Side-chain changes in a nanobody directed at nitrous-oxide reductase

The nanobody covered a patch of nitrous-oxide reductase made up mainly of loops and neighbouring strands, where phenylalanine and methionine side chains lay among charged residues and accessible backbone groups.

Target sequence: MDTKRRKLLCWGAAGMAALMAGARAAAADAPRIQVTARKFQFTPNPIVIPRGVDVILEITAVDFMHGFSVPELKFRTDLMPGRVTRIPLRINHAGPVDFLCDNFCGDGHEEMNGRILVTA

Starting nanobody sequence: EVQLVESGGGLVQPGRSLTLSCAASGFSIIDYPLGWYRQAPGKQRELVAAIGQVYAYYADSVKGRFTISRDNAKNSIYLQMNSLRPEDTALYYCAARKLYTNLRYWGQGTQVTVSS

The predicted pose of the binder on its target:
């Protein structure tokens, strides 16, 4: 198990989303979905993606450091202001997938969360 | 049992340096966001610095003077505080965010007093 320092690149659970270098090849044609993170929300929410399609989330933190954590996928990353975080993503089952900010967002409002809605 | 234990606080003169340490037990700090907060008398606790997987954040009041770092092998984070000022006087707390949740763990704090 494990080889997980490469979570930014690859981790396929069978039938689950994978963050892989192969999503780079899909990036030539992959839909890019712009997401903004700021205290205390992600926009858009929900983030709508089609089932089984490689997409790239492009997340911008516009105020200060946030986190983007997707517990179902065992995936997280930091979101630093002043850069765009690109997350290749493919989810093979329909329905909602929860995500949340799991970083330090200031004064303790910890309700910064949302859903990825995977359409059939 | 999750624990965060700060050390390295003390009384120092303005312009001097201190290094704070925070040792974690009960979890591995790899991939966890961690941070330093401080609380001065009569003030609310404020985030001073935080460290993620590949980068760090600093409050404007400490940029250029403080440096946060981590040592995954020792399961610890550090705060190097240079050019200390009297307004840096506070109780300094280590905090960690539980992976994939919005829960935080707190240490008990270590006092830093900057005074002539």
């Amino acid at each position: 198990m494990d080889t997980k320092r490469r979570k930014l690149l690859c981790w396929g659970a069978a039938g689950m989303a994978a963050l892989m270098a192969g999503a780079r090849a899909a990036a030539a044609d992959a839909p890019r979905i712009q997401v903004t993170a700021r205290k205390f929300q992600f926009t858009p929410n929900p983030i709508v993606i089609p089932r089984g399609v490689d997409v790239i989330l492009e997340i911008t933190a516009v105020d200060f450091m946030h986190g983007f954590s997707v517990p179902e996928l065992k995936f997280r990353t930091d979101l630093m202001p002043g850069r765009v975080t690109r997350i290749p993503l493919r989810i093979n089952h329909a329905g909602p997938v929860d995500f949340l900010c799991d970083n330090f967002c200031g004064d303790g409002h910890e309700e910064m969360n949302g859903r990825i809605l995977v359409t059939a | 049992e999750v624990q965060l234990v700060e050390s390295g606080g003390g009384l120092v003169q303005p312009g001097r340096s201190l290094t704070l340490s925070c040792a974690a037990s009960g979890f591995s700090i790899i991939d966890y966001p961690l941070g330093w907060y401080r609380q001065a008398p009569g003030k609310q606790r404020e985030l001073v610095a935080a460290i993620g997987q590949v980068y760090a954040y600093y409050a404007d009041s400490v940029k250029g003077r403080f440096t946060i770092s981590r040592d995954n092998a020792k399961n610890s984070i550090y705060l190097q505080m240079n050019s200390l000022r009297p307004e840096d006087t506070a109780l300094y707390y280590c905090a960690a965010r539980k992976l994939y949740t919005n829960l935080r763990y707190w240490g008990q704090g270590t006092q830093v007093t900057v005074s002539s």

Residues were numbered sequentially along each chain, not by an antibody scheme. In the starting model, target F104 was surrounded by binder P33, Y37, L47, A95, R97 and R104. The binder's CDR2 loop lay against target M65, D78 and M80, while CDR3 reached target P71 and K74 to R76.

All structures were modelled, and computation, not experiment, decided whether a change strengthened, weakened or maintained binding. Each variant was made from, and compared with, the best design so far, termed the baseline.

1. R97L replaced a CDR3 arginine that hydrogen-bonded to the backbone of target C101 and N103 and lay against D102, N103 and F104. The variant ranked worse and was set aside. It could not be placed reliably on the target, but a leucine side chain cannot form hydrogen bonds, which probably contributed.

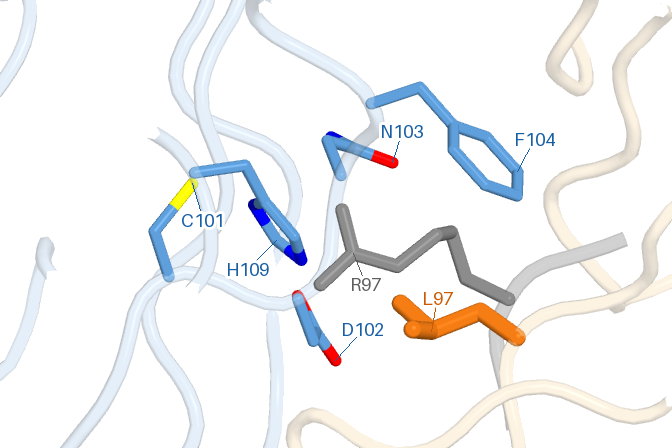
R97L near target C101 to F104, with the old side chain gray, the new one orange and target residues blue. Throughout, dashed lines are the polar contacts of just the one model drawn; the text follows the consensus of the predictions, so the two can differ.

2. G52S added a side chain to a CDR2 glycine that only grazed target D78. This variant ranked better and became the baseline. The serine hydroxyl hydrogen-bonded to D78, a plausible source of the gain, although nearby contacts also shifted, with binder A50 meeting target F104 and binder Y57 meeting target F64.

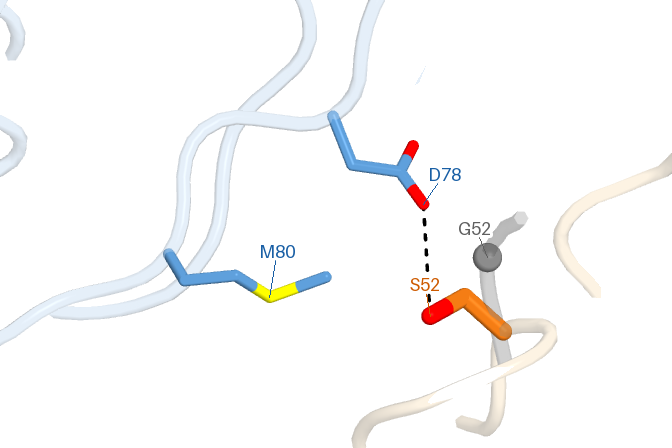
G52S beside target D78 and M80.

3. R97H put a histidine in place of the arginine bonded to the backbone of target C101 and N103. It ranked far worse. No dependable binding geometry emerged, so contacts could not explain the result; histidine, shorter and mostly neutral, may have been unable to reproduce the arginine's bonds.

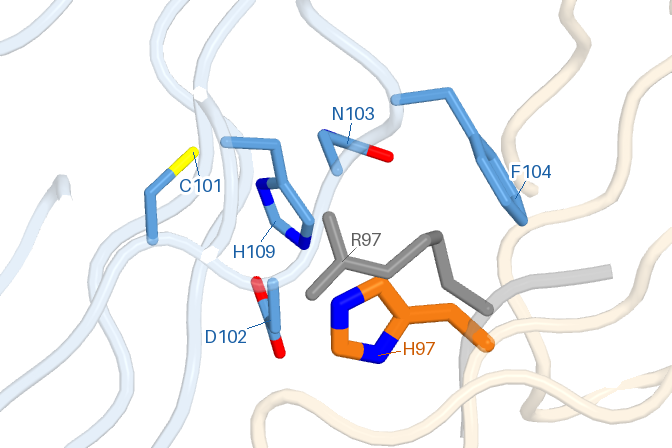
R97H with target C101 to F104 and H109.

4. R97N exchanged the same arginine, which ran along target C101 to F104, for a small amide. The design ranked worse, and arginine was retained. Asparagine still touched D102, N103 and F104, but bonded to the backbone of D102 and N103 and no longer to C101. Hydrogen bonding alone seemed insufficient without arginine's reach or charge.

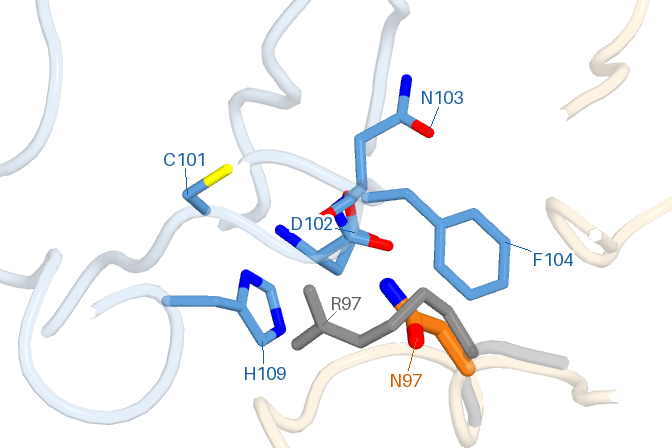
R97N alongside target C101, D102, N103 and F104.

5. P33N altered a CDR1 proline that rested against target N103 and F104. The variant ranked far better and was carried forward. Asparagine stayed against N103 and hydrogen-bonded both to it and to the backbone of target D102, probably satisfying polar groups that proline could not. Elsewhere, binder R45 gained a bond to the backbone of target D107, and binder Y55 to target R83.

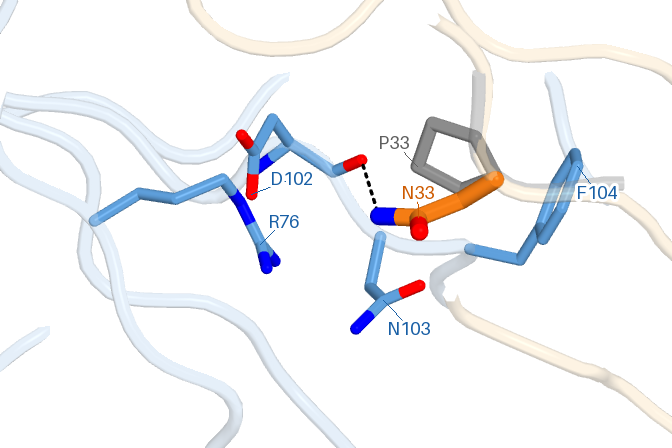
P33N near target R76 and D102 to F104, with the old binder laid onto the new pose.

6. Y57D removed a CDR2 aromatic ring that contacted target F64, M65 and P81. Ranking better, this variant became the baseline. Aspartate kept contact with F64 and M65 and hydrogen-bonded to the M65 backbone, while binder Y37 gained a bond to the backbone of target G106. A polar group able to engage the main chain apparently suited this site more than a large ring.

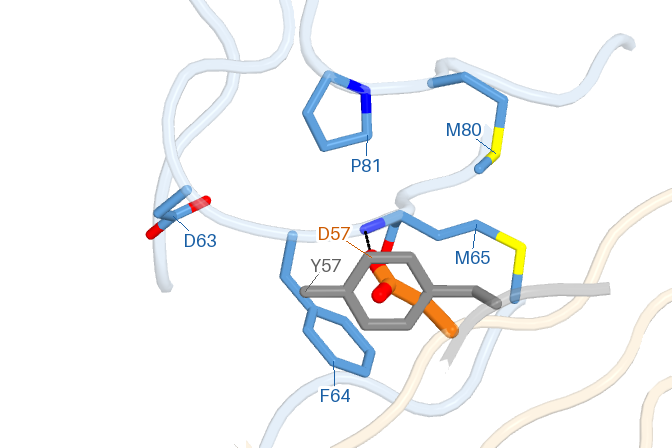
Y57D with target F64, M65 and P81.

7. D57N neutralised the aspartate that touched target F64 and bonded to the M65 backbone. The ranking was essentially unchanged, so aspartate stayed. Asparagine made the same contacts, suggesting that the hydrogen bond mattered more than the charge.

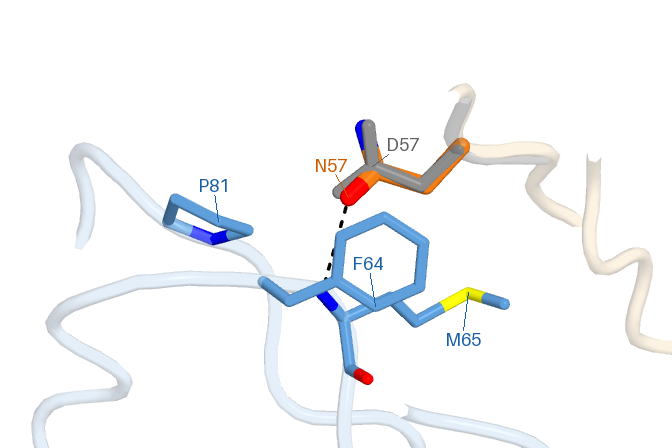
D57N beside target F64, M65 and P81.

8. N33R placed a long, positive side chain where asparagine had bonded to target N103 and the D102 backbone. The result ranked far worse. Arginine kept a bond to N103 and formed a salt bridge with target D78, but lost the D102 bond and came close to the positive target R76. That loss and the repulsion probably outweighed the salt bridge.

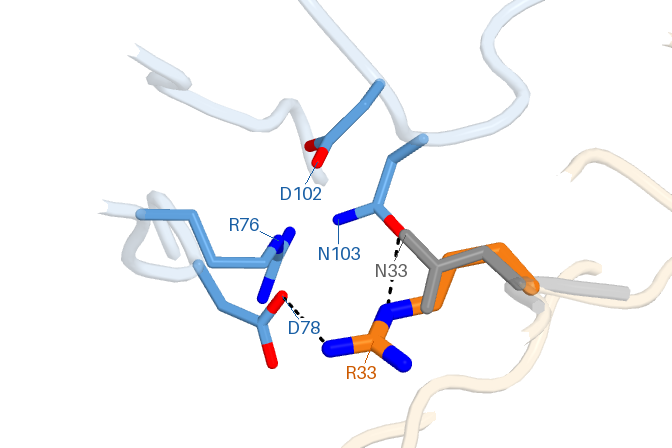
N33R among target R76, D78, D102 and N103.

9. N33D substituted a similarly sized acid for the same asparagine, the partner of target D102 and N103. It ranked worse, leaving asparagine in place. Aspartate still touched N103 and bonded to the backbone of target F104, but the original hydrogen bonds were gone. The site seemed to favour an amide, which can donate hydrogen bonds as well as accept them.

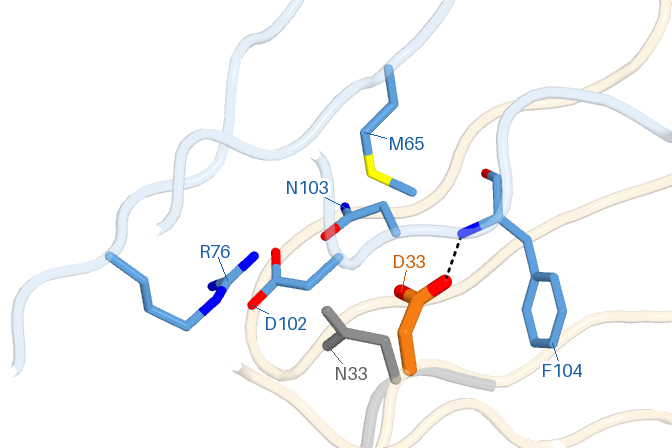
N33D with target R76 and D102 to F104.

10. S52T added a methyl group to the serine bonded to target D78. The variant ranked level with the baseline and was not adopted. Threonine preserved the bond and also leaned on target M65 and D78, so the shared hydroxyl appeared to be the useful feature.

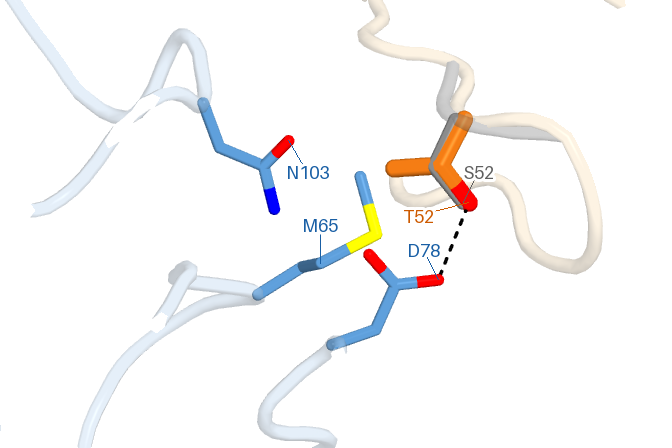
S52T near target M65, D78 and N103.

11. Y100H changed a CDR3 tyrosine that lay across target P71, K74, F75 and R76, bonding to the K74 backbone and, through its own backbone, to target D102. It ranked about the same, and tyrosine was kept. Histidine covered the same residues and retained the D102 bond, but bonded to target S69 instead of K74. A smaller ring was apparently adequate.

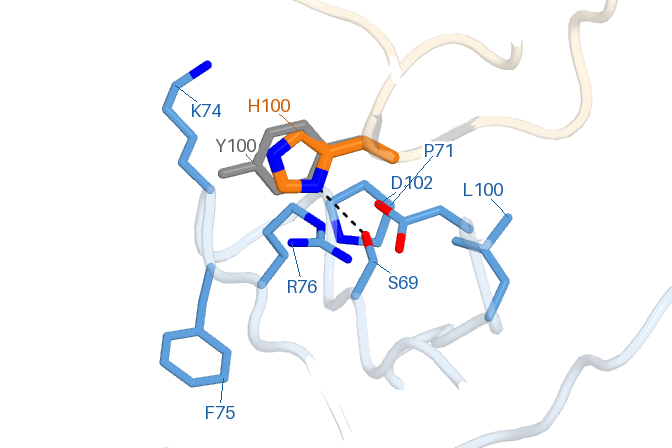
Y100H with target S69, P71, K74 to R76 and D102.

12. Y58I replaced a CDR2 tyrosine in only glancing contact with target F64. It ranked neither better nor worse, and the baseline stood. Isoleucine was equally peripheral, which probably explained the tolerance.

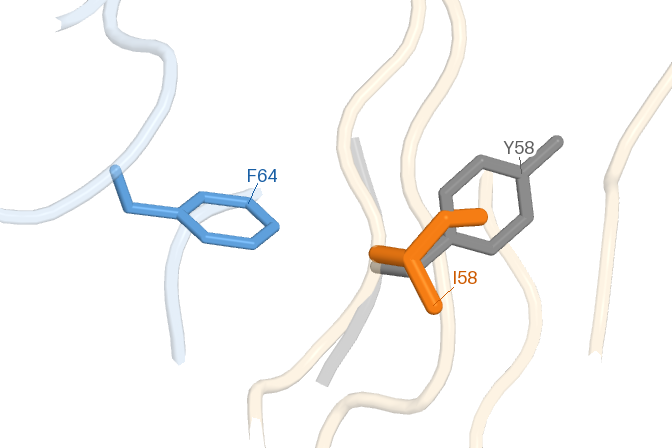
Y58I next to target F64.

13. D57E lengthened the acid that lay against target F64 and M65. The variant ranked on a par with the baseline and was not retained. Glutamate also reached target P81 and kept the M65 backbone bond, which it shared with aspartate and asparagine and which likely distinguished them from tyrosine.

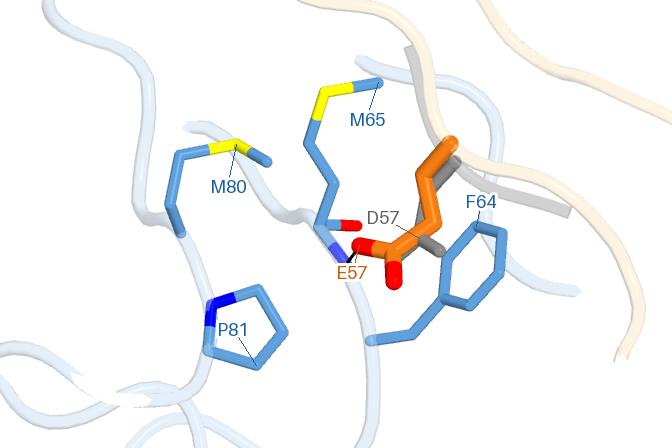
D57E alongside target F64, M65, M80 and P81.

14. Y100F removed the hydroxyl from the tyrosine bonded to the backbone of target K74. The ranking held steady, as did the baseline. Phenylalanine lost that bond but still covered target P71 and K74 to R76 and kept the main-chain bond to D102, implying that the hydroxyl was dispensable.

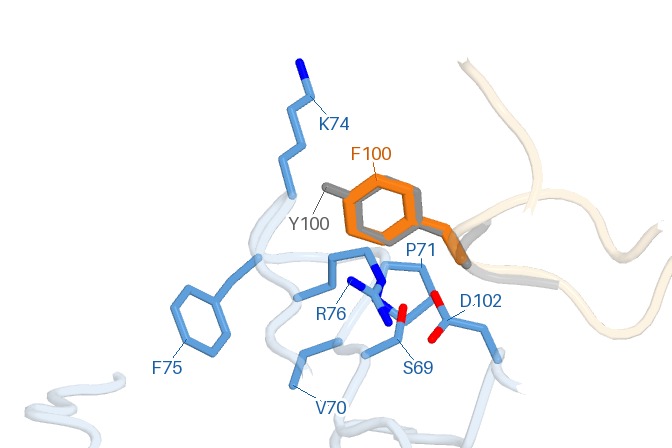
Y100F against target P71, K74, F75 and R76.

15. A50L enlarged a CDR2 alanine tucked against target F64 and F104. This design ranked worse and was dropped. Leucine touched target M65 and F104, while binder L47 lost contact with target F104 and C105, and binder Y37 fitted less closely against target G106. The extra bulk probably disturbed its neighbours' packing.

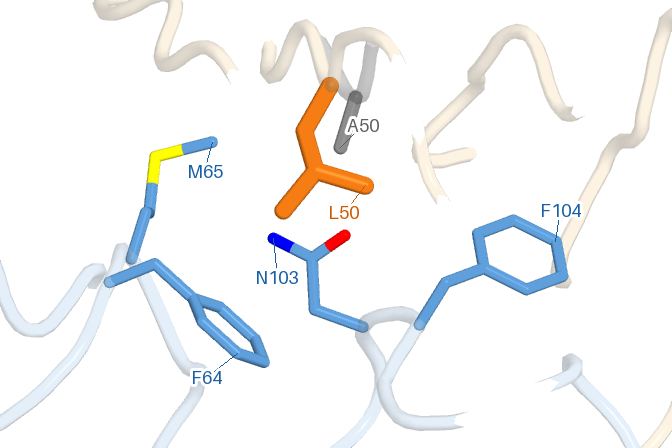
A50L among target F64, M65, N103 and F104.

16. A56T altered a CDR2 alanine that merely brushed target M65 and M80. The two designs ranked alike, and alanine remained. Threonine made similarly faint contact, apparently too marginal to matter.

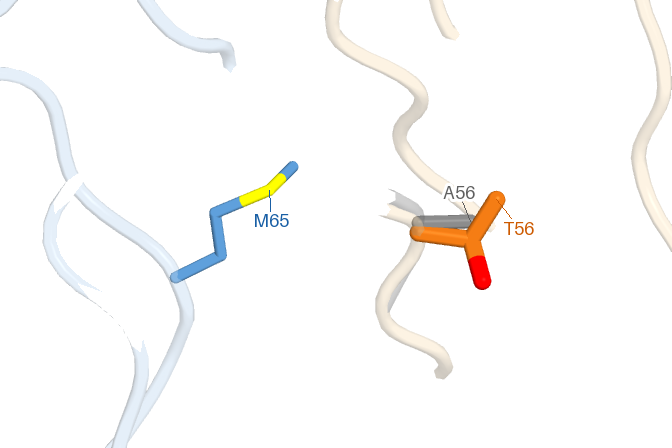
A56T near target M65.

17. V54I extended a CDR2 valine at the very edge of contact with target D78. No appreciable difference in rank followed, and valine was kept. Isoleucine hardly engaged D78 either, so its added carbon presumably contributed little.

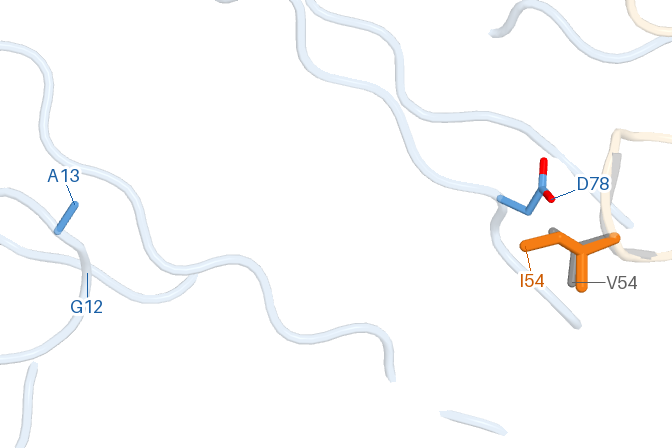
V54I with target G12, A13 and D78.

18. R104K exchanged the binder's CDR3 arginine, hydrogen-bonded to the backbone of target G108 and E110, for lysine. The variant ranked about equal to the baseline and did not replace it. Lysine kept those bonds and also touched target F104, suggesting that either long, positive donor could serve.

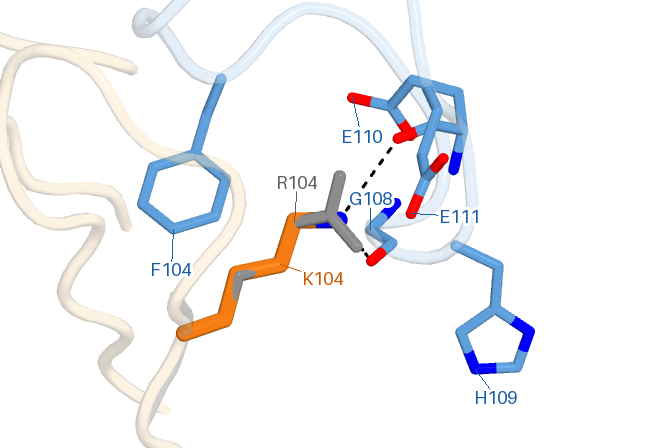
Binder R104K beside target F104 and G108 to E111.

The best design overall was variant 6, which carried P33N/G52S/Y57D. It ranked far better than the starting nanobody, and its interface was predicted with confidence.

Final nanobody sequence: EVQLVESGGGLVQPGRSLTLSCAASGFSIIDYNLGWYRQAPGKQRELVAAISQVYADYADSVKGRFTISRDNAKNSIYLQMNSLRPEDTALYYCAARKLYTNLRYWGQGTQVTVSS

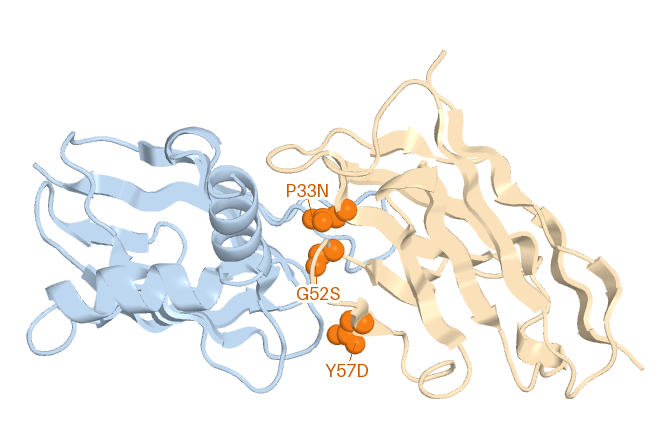
The final complex, with the target pale blue, the binder pale orange and the side chains of P33N/G52S/Y57D as orange spheres.

Taken together, the predictions favoured a binder that enclosed target F104 while hydrogen-bonding to the surrounding polar groups, especially those of the backbone. Binder Y37, L47, A50 and A95 supplied the packing, although only A50 was varied. Arginine at binder position 97 and asparagine at 33 engaged target C101 to N103, and every alternative tried at either position lowered predicted binding. In CDR2, the preference was for a small hydroxyl residue at 52, facing target D78, and an acid or amide at 57, facing the backbone of target M65.

The models were more permissive elsewhere, accepting tyrosine, phenylalanine or histidine at binder position 100, arginine or lysine at 104, and the changes tried at the peripheral positions 54, 56 and 58. They argued against replacing R97, against proline or a charge of either sign at 33, and against the bulk of leucine at 50.